The target was a bacterial DUF6876 domain-containing protein: MKGHKMHLEIQDLSQFTGTQYWYKNSLFPGYTYTDGVKYVATQANAYWLMDAILSHQLIPKVKRELFQQWTLTLTENSAAVLVCDDGNDNVVMQIHIAFTDFPLSEIKMYLTNKVLLLPSEY

The starting binder was a nanobody, numbered sequentially along its chain: EVQLVESGGGLVQAGGSLRLFCAASGFTLGNSMTAWLRQAPGKRREWVALIIGRELKTYADSVKDRFTISRDNAKNTVSLQMNSLKPEDTAIYFCARSEPGQEALWGQGTQVTVSS

Predicted complex (target, then binder):
Amino acid sequence: MKGHKMHLEIQDLSQFTGTQYWYKNSLFPGYTYTDGVKYVATQANAYWLMDAILSHQLIPKVKRELFQQWTLTLTENSAAVLVCDDGNDNVVMQIHIAFTDFPLSEIKMYLTNKVLLLPSEY
Amino acid sequence: EVQLVESGGGLVQAGGSLRLFCAASGFTLGNSMTAWLRQAPGKRREWVALIIGRELKTYADSVKDRFTISRDNAKNTVSLQMNSLKPEDTAIYFCARSEPGQEALWGQGTQVTVSS
Repeated sequence: MKGHKMHLEIQDLSQFTGTQYWYKNSLFPGYTYTDGVKYVATQANAYWLMDAILSHQLIPKVKRELFQQWTLTLTENSAAVLVCDDGNDNVVMQIHIAFTDFPLSEIKMYLTNKVLLLPSEY
Repeated sequence: EVQLVESGGGLVQAGGSLRLFCAASGFTLGNSMTAWLRQAPGKRREWVALIIGRELKTYADSVKDRFTISRDNAKNTVSLQMNSLKPEDTAIYFCARSEPGQEALWGQGTQVTVSS
């Protein structure tokens, strides 16, 4: 792996089939994230995505969902939509992201039992 | 010498307004996540509001529609406009900035006291 490029491909995520460590964010002490989420955050400069997901736990209708699927989808003009659903196609919340340089057109993360993880780690 | 400094706290009557400022020195806040939290005596520190990037804002239910968080990149500050203040808003208000893979950077806090 030569040079410094923001390199994150969808197949890189499948290597994360579980997690060895659980990491904490000091602003969200009740939540942890997995090796897979840390990999995405570091490789894509995307700690902001973790922050966005965890900060929306302040919203009661989001916090009440025991299983949350968070999907970031890139849209026109470097914008994106971040959607929380309950895993059964019932949208709980949709958030407009005015600008992102996230390198994949779509990424999913799960939040359950206060652990943020990749689908491959579930 | 990187630090966050809160200002604008004080004593105000219920129903009044205050504006808090969080100023960064020694670094640029830019688009980093910056949050306001508060702690009343004998209670746990709780989230109040946060801003990520330029426009992604989140509020606690207890302050939604009364408080507004804003970023001023020219002044390197984040502010919290607090309207319709209630006695239960009495607390020390802290500013914090998220740092990837590190402990968050915290200010020292500013006291807000709302009299009935």

The site joined a helical surface of the target, from Tyr47 to Leu58, with a loop carrying Asn25, Ser26, Leu27 and Phe28. The nanobody faced it with all three CDRs and the framework residues Trp47 and Trp106. All structures and binding effects here came from computation, and none should be taken as an experimental result.

The first variant had phenylalanine in place of Leu50 in CDR2 and isoleucine in place of Ala104 in CDR3, and was predicted to weaken binding sharply. Leu50 had rested on target Ser55, while Ala104 had touched target Leu27 and hydrogen-bonded through its backbone to Ser26. No reliable pose emerged, and either enlargement could have been responsible.

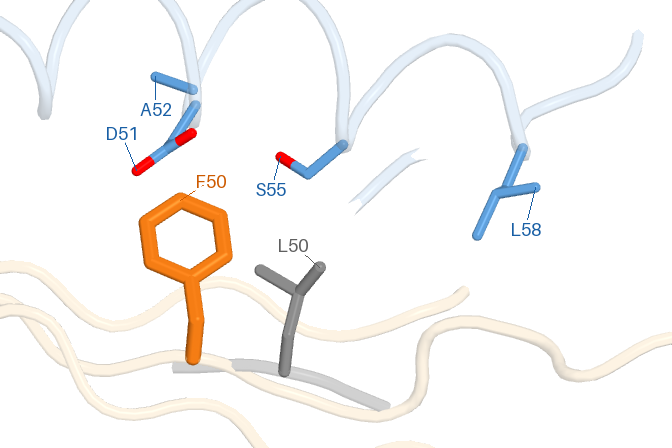
Phenylalanine in place of Leu50 near target Asp51, Ala52, Ser55 and Leu58, with the old side chain gray, the new one orange and target residues blue. These views use one predicted model apiece and draw its polar contacts as dashes; some don't hold up in repeat predictions, and the text doesn't count them.

Tryptophan in place of Leu50, made alone, also weakened predicted binding severely. The contact with target Ser55 gave way to an uncertain pose, suggesting too little room against the helix for a large ring.

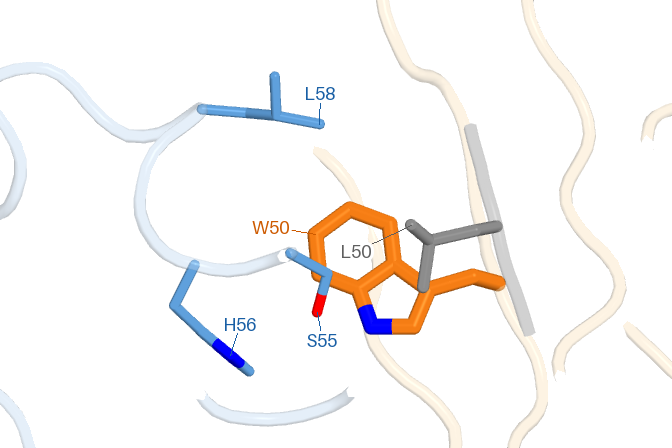
Tryptophan in place of Leu50, with target Ser55, His56 and Leu58.

With phenylalanine in place of Met33 in CDR1, predicted binding fell steeply. Methionine had lain against target Leu27, Phe28 and Asp51, where loop meets helix. The variant could not be placed with confidence, perhaps because a rigid ring could not fit that junction.

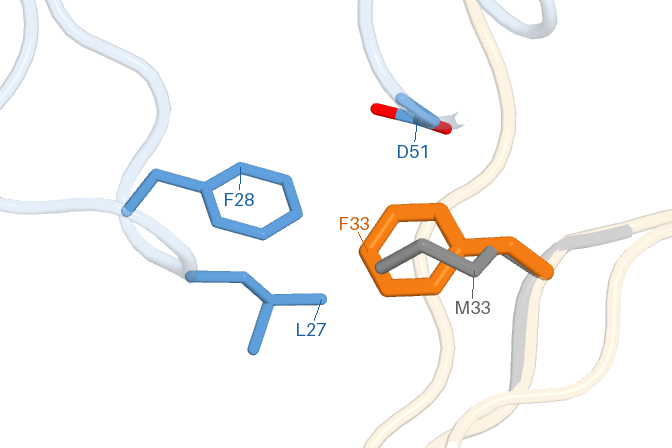
Phenylalanine in place of Met33, laid onto the earlier pose, with target Leu27, Phe28 and Asp51.

Leucine in place of Met33 was predicted to strengthen binding, and this variant became the current lead. Leucine met the same three target residues, so the contacts alone did not explain the gain. A compact, less flexible hydrophobic side chain may have filled the space at lower entropic cost.

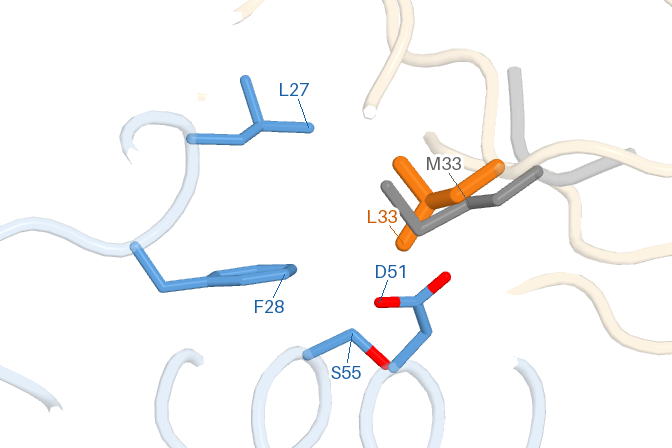
Leucine in place of Met33, with target Leu27, Phe28, Asp51 and Ser55.

Next came leucine in place of Ile52 in CDR2, which was predicted to weaken binding greatly. Isoleucine had reached target Trp48, Asp51 and Ala52, but leucine kept only Ala52. Despite new packing elsewhere, the binder's Ser98 and Ala104 lost their hydrogen bonds to target Asn25 and Ser26. In this background, moving a branch point seemed to unsettle the wider interface.

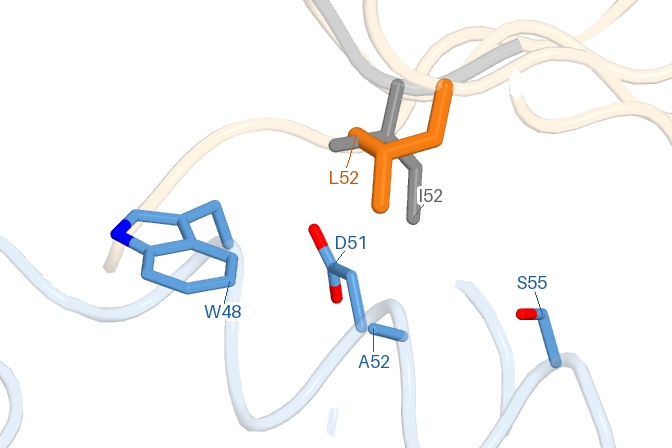
Leucine in place of Ile52, with target Trp48, Asp51, Ala52 and Ser55.

Predicted binding grew stronger with isoleucine in place of Thr58 in CDR2, and the edit joined Leu33 in the current lead. Threonine had touched target Ile59, whereas isoleucine lay against Ser55 and His56, and the binder's Trp47 gained contact with target Leu27 and Phe28. Exchanging a hydroxyl for more hydrocarbon probably improved the packing along the helix.

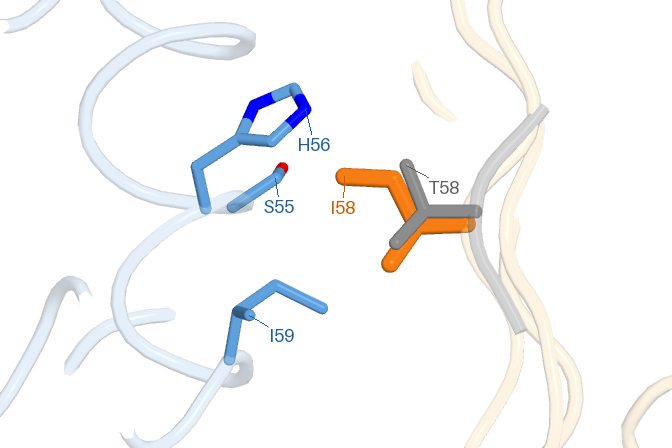
Isoleucine in place of Thr58, with target Ser55, His56 and Ile59.

Glutamate in place of Leu56 in CDR2, together with tyrosine in place of Gly101 in CDR3, was predicted to weaken binding. Both original residues had only grazed the target. The glutamate hydrogen-bonded to target His56 and the tyrosine reached His4 and Asn45, but the pose shifted. CDR3 gained backbone hydrogen bonds while the binder's Trp47, Ile52 and Ile58 each lost a contact, apparently a poor exchange.

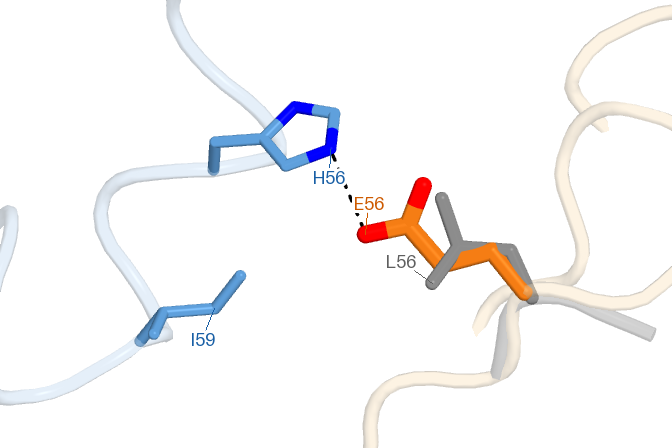
Glutamate in place of Leu56, with the old binder laid onto the new pose, beside target His56 and Ile59.

Another variant combined valine in place of Thr34 in CDR1 with arginine in place of Pro100 in CDR3. It was predicted to strengthen binding, and both edits entered the current lead. Neither residue at position 34 touched the target consistently, and arginine lay on target Tyr47 as proline had. Arginine can pair favorably with an aromatic ring, and valine might have steadied the nanobody itself, but neither edit could be credited separately.

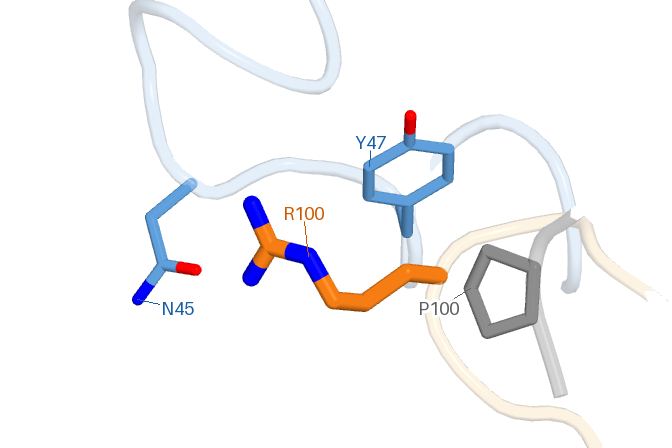
Arginine in place of Pro100, with target Asn45 and Tyr47.

In CDR3, lysine in place of Ser98 and asparagine in place of Glu99 brought a large predicted loss of binding. Lysine kept serine's hydrogen bond to target Asn25 and its contact with Leu27, adding a salt bridge to Asp51, while position 99 still had no steady partner. However, the binder's Leu33 left target Phe28 and its Arg100 left Tyr47, which may have outweighed the new charge pair.

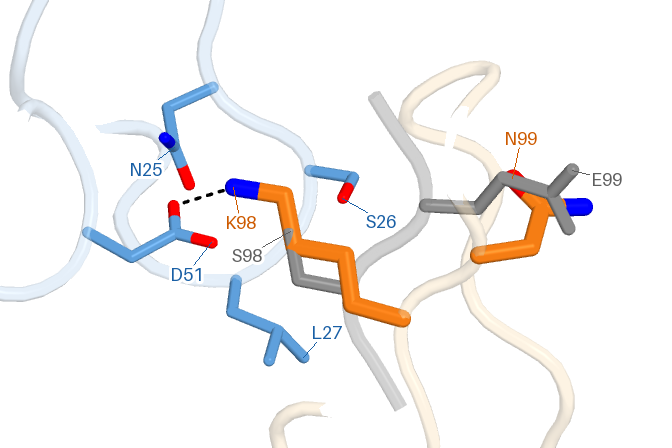
Lysine in place of Ser98 and asparagine in place of Glu99, with target Asn25, Ser26, Leu27 and Asp51.

Valine in place of Arg100 was predicted to weaken binding substantially. It still touched target Tyr47, and the binder's Ser98 even gained a hydrogen bond to Asp51, so the contacts offered little explanation. Arginine's reach or charge may have mattered, although this comparison did not establish its advantage over proline.

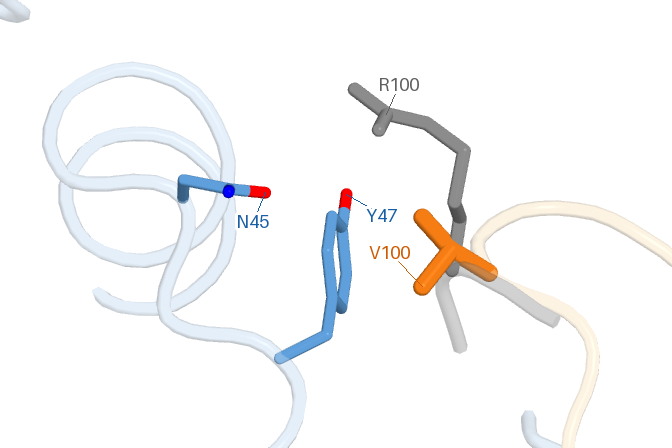
Valine in place of Arg100, with target Asn45 and Tyr47.

On its own, glutamate in place of Leu56 weakened predicted binding. Where leucine had packed against target His56, glutamate added a hydrogen bond, and again the pose moved. CDR3 gained hydrogen bonds, but the binder's Ile52 lost target Asp51 and Ala52, and its Leu33 lost Phe28. The polar gains seemed to come at the expense of more valuable packing.

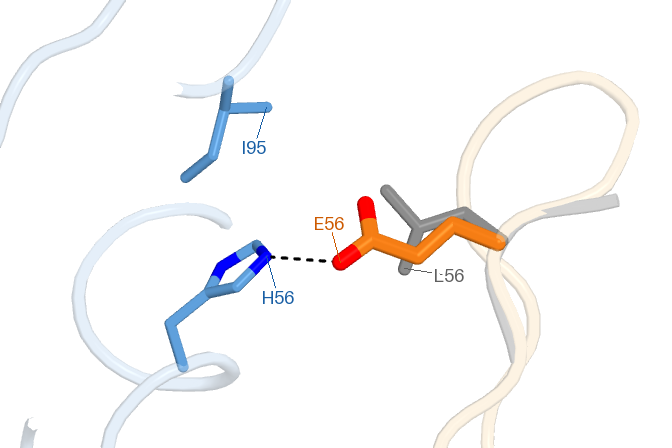
Glutamate in place of Leu56, with the old binder laid onto the new pose, beside target His56 and Ile95.

Lysine in place of Ser98, without the neighboring edit, was predicted to weaken binding heavily. The salt bridge to target Asp51 formed again, but the hydrogen bond to Asn25 disappeared and the binder's Trp106 came off target Leu27. Both lysine poses thus sacrificed packing elsewhere, suggesting that a long, charged side chain was hard to accommodate here.

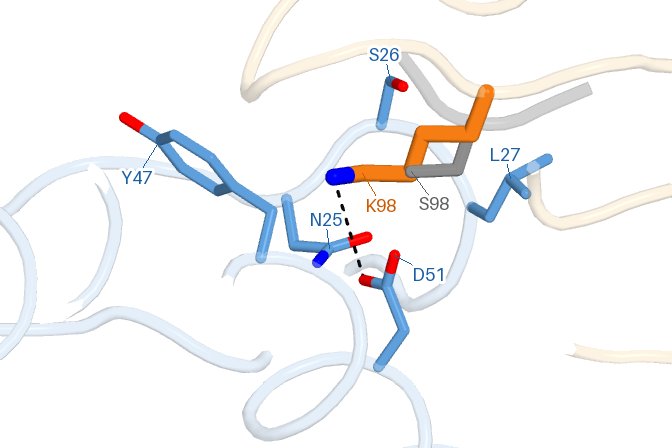
Lysine in place of Ser98, with target Asn25, Ser26, Leu27, Tyr47 and Asp51.

Predicted binding weakened with glycine in place of Gln102 in CDR3. Glutamine had only brushed target Asn25, and glycine made a backbone hydrogen bond to Ser26. Yet the binder's Ser98 lost its bond to target Asn25 and Trp106 lost Leu27, perhaps because the extra flexibility loosened CDR3.

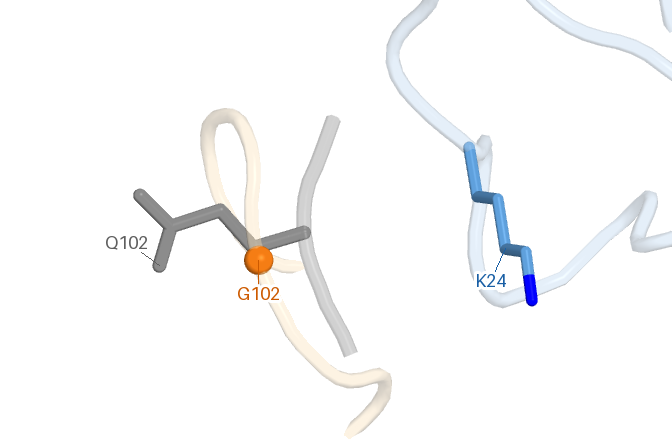
Glycine in place of Gln102, with target Lys24.

Pairing glutamate in place of Leu56 with lysine in place of Ser98 was predicted to leave binding far weaker. The original residues had engaged target His56 and the Asn25 loop, respectively, and the variant found no dependable pose. Two individually unfavorable edits did not rescue each other.

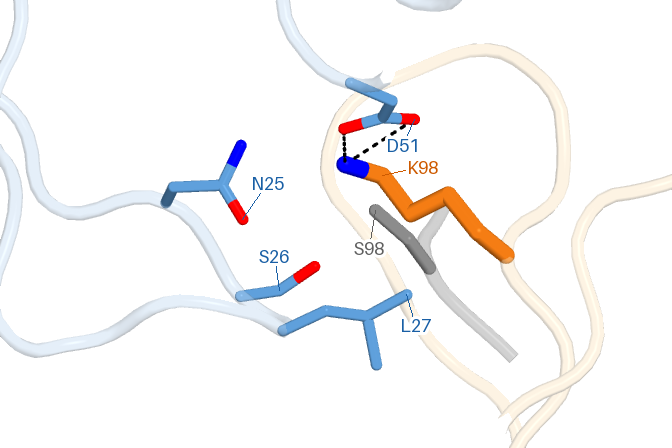
Lysine in place of Ser98, with target Asn25, Ser26, Leu27 and Asp51.

Arginine in place of Leu33 caused a steep drop in predicted binding. Leucine had sat against target Phe28 and Asp51, and although that aspartate offered an opposite charge, no convincing pose resulted. As with phenylalanine, bulk may have been the problem, compounded by the cost of burying a charge.

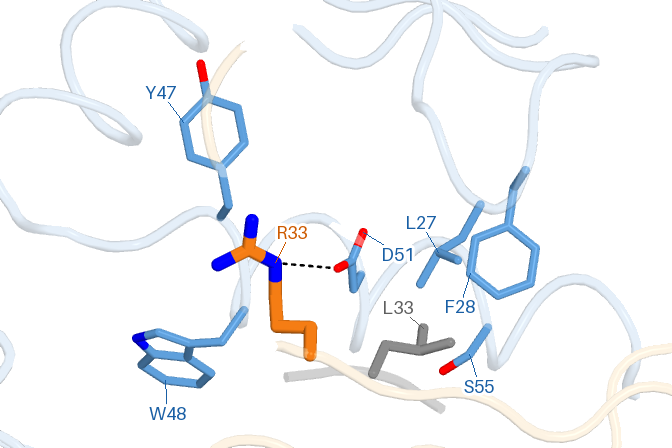
Arginine in place of Leu33, with target Leu27, Phe28, Tyr47, Trp48, Asp51 and Ser55.

Leucine in place of Ile52, now made in the current lead, left predicted binding essentially unchanged and was not kept. This time leucine preserved the contacts with target Asp51 and Ala52. The binder's Leu50 gained target Phe28, while its Ser98 lost the bond to Asn25. The contrast with the earlier result suggested that tolerance here depended on the rest of the binder.

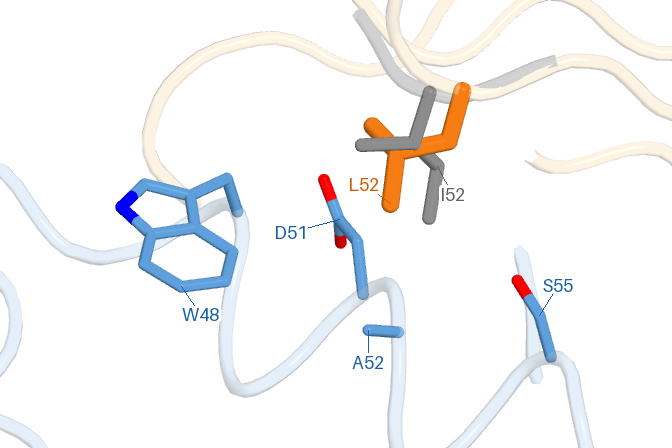
Leucine in place of Ile52, with target Trp48, Asp51, Ala52 and Ser55.

The best design overall carried Leu33, Val34, Ile58 and Arg100. It had a confidently modelled interface and was predicted to bind far more strongly than the starting nanobody: EVQLVESGGGLVQAGGSLRLFCAASGFTLGNSLVAWLRQAPGKRREWVALIIGRELKIYADSVKDRFTISRDNAKNTVSLQMNSLKPEDTAIYFCARSERGQEALWGQGTQVTVSS

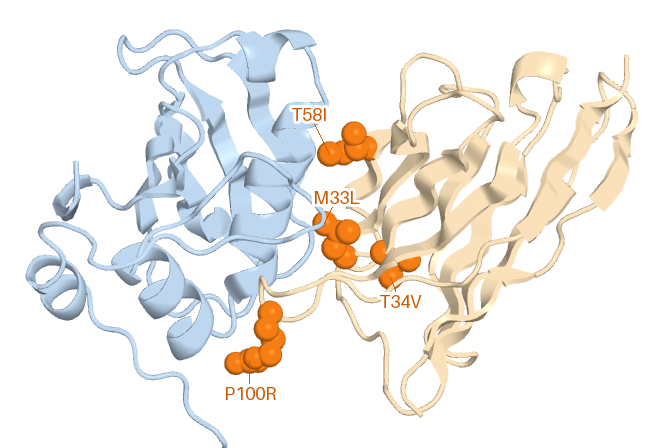
The whole final complex, with the target pale blue, the binder pale orange and side chains that differ from the start as orange spheres.

Against this target, the predictions favored medium-sized aliphatic side chains across the helix and its junction with the loop. On the binder, that meant Leu33 against target Phe28 and Asp51, Leu50 against Ser55, Ile52 against Asp51 and Ala52, Leu56 against His56, and Ile58 against Ser55, His56 and Ile59. The binder's Trp47, Ala104 and Trp106 covered target Leu27, while a small, polar Ser98 and the Ala104 backbone hydrogen-bonded to target Asn25 and Ser26. Over target Tyr47, arginine at binder position 100 was strongly preferred to valine.

The predictions argued against aromatic rings at binder positions 33 and 50, arginine at 33, glutamate at 56, lysine at 98 and glycine at 102. In particular, a new salt bridge to target Asp51 or hydrogen bond to His56 did not pay when the surrounding packing was lost.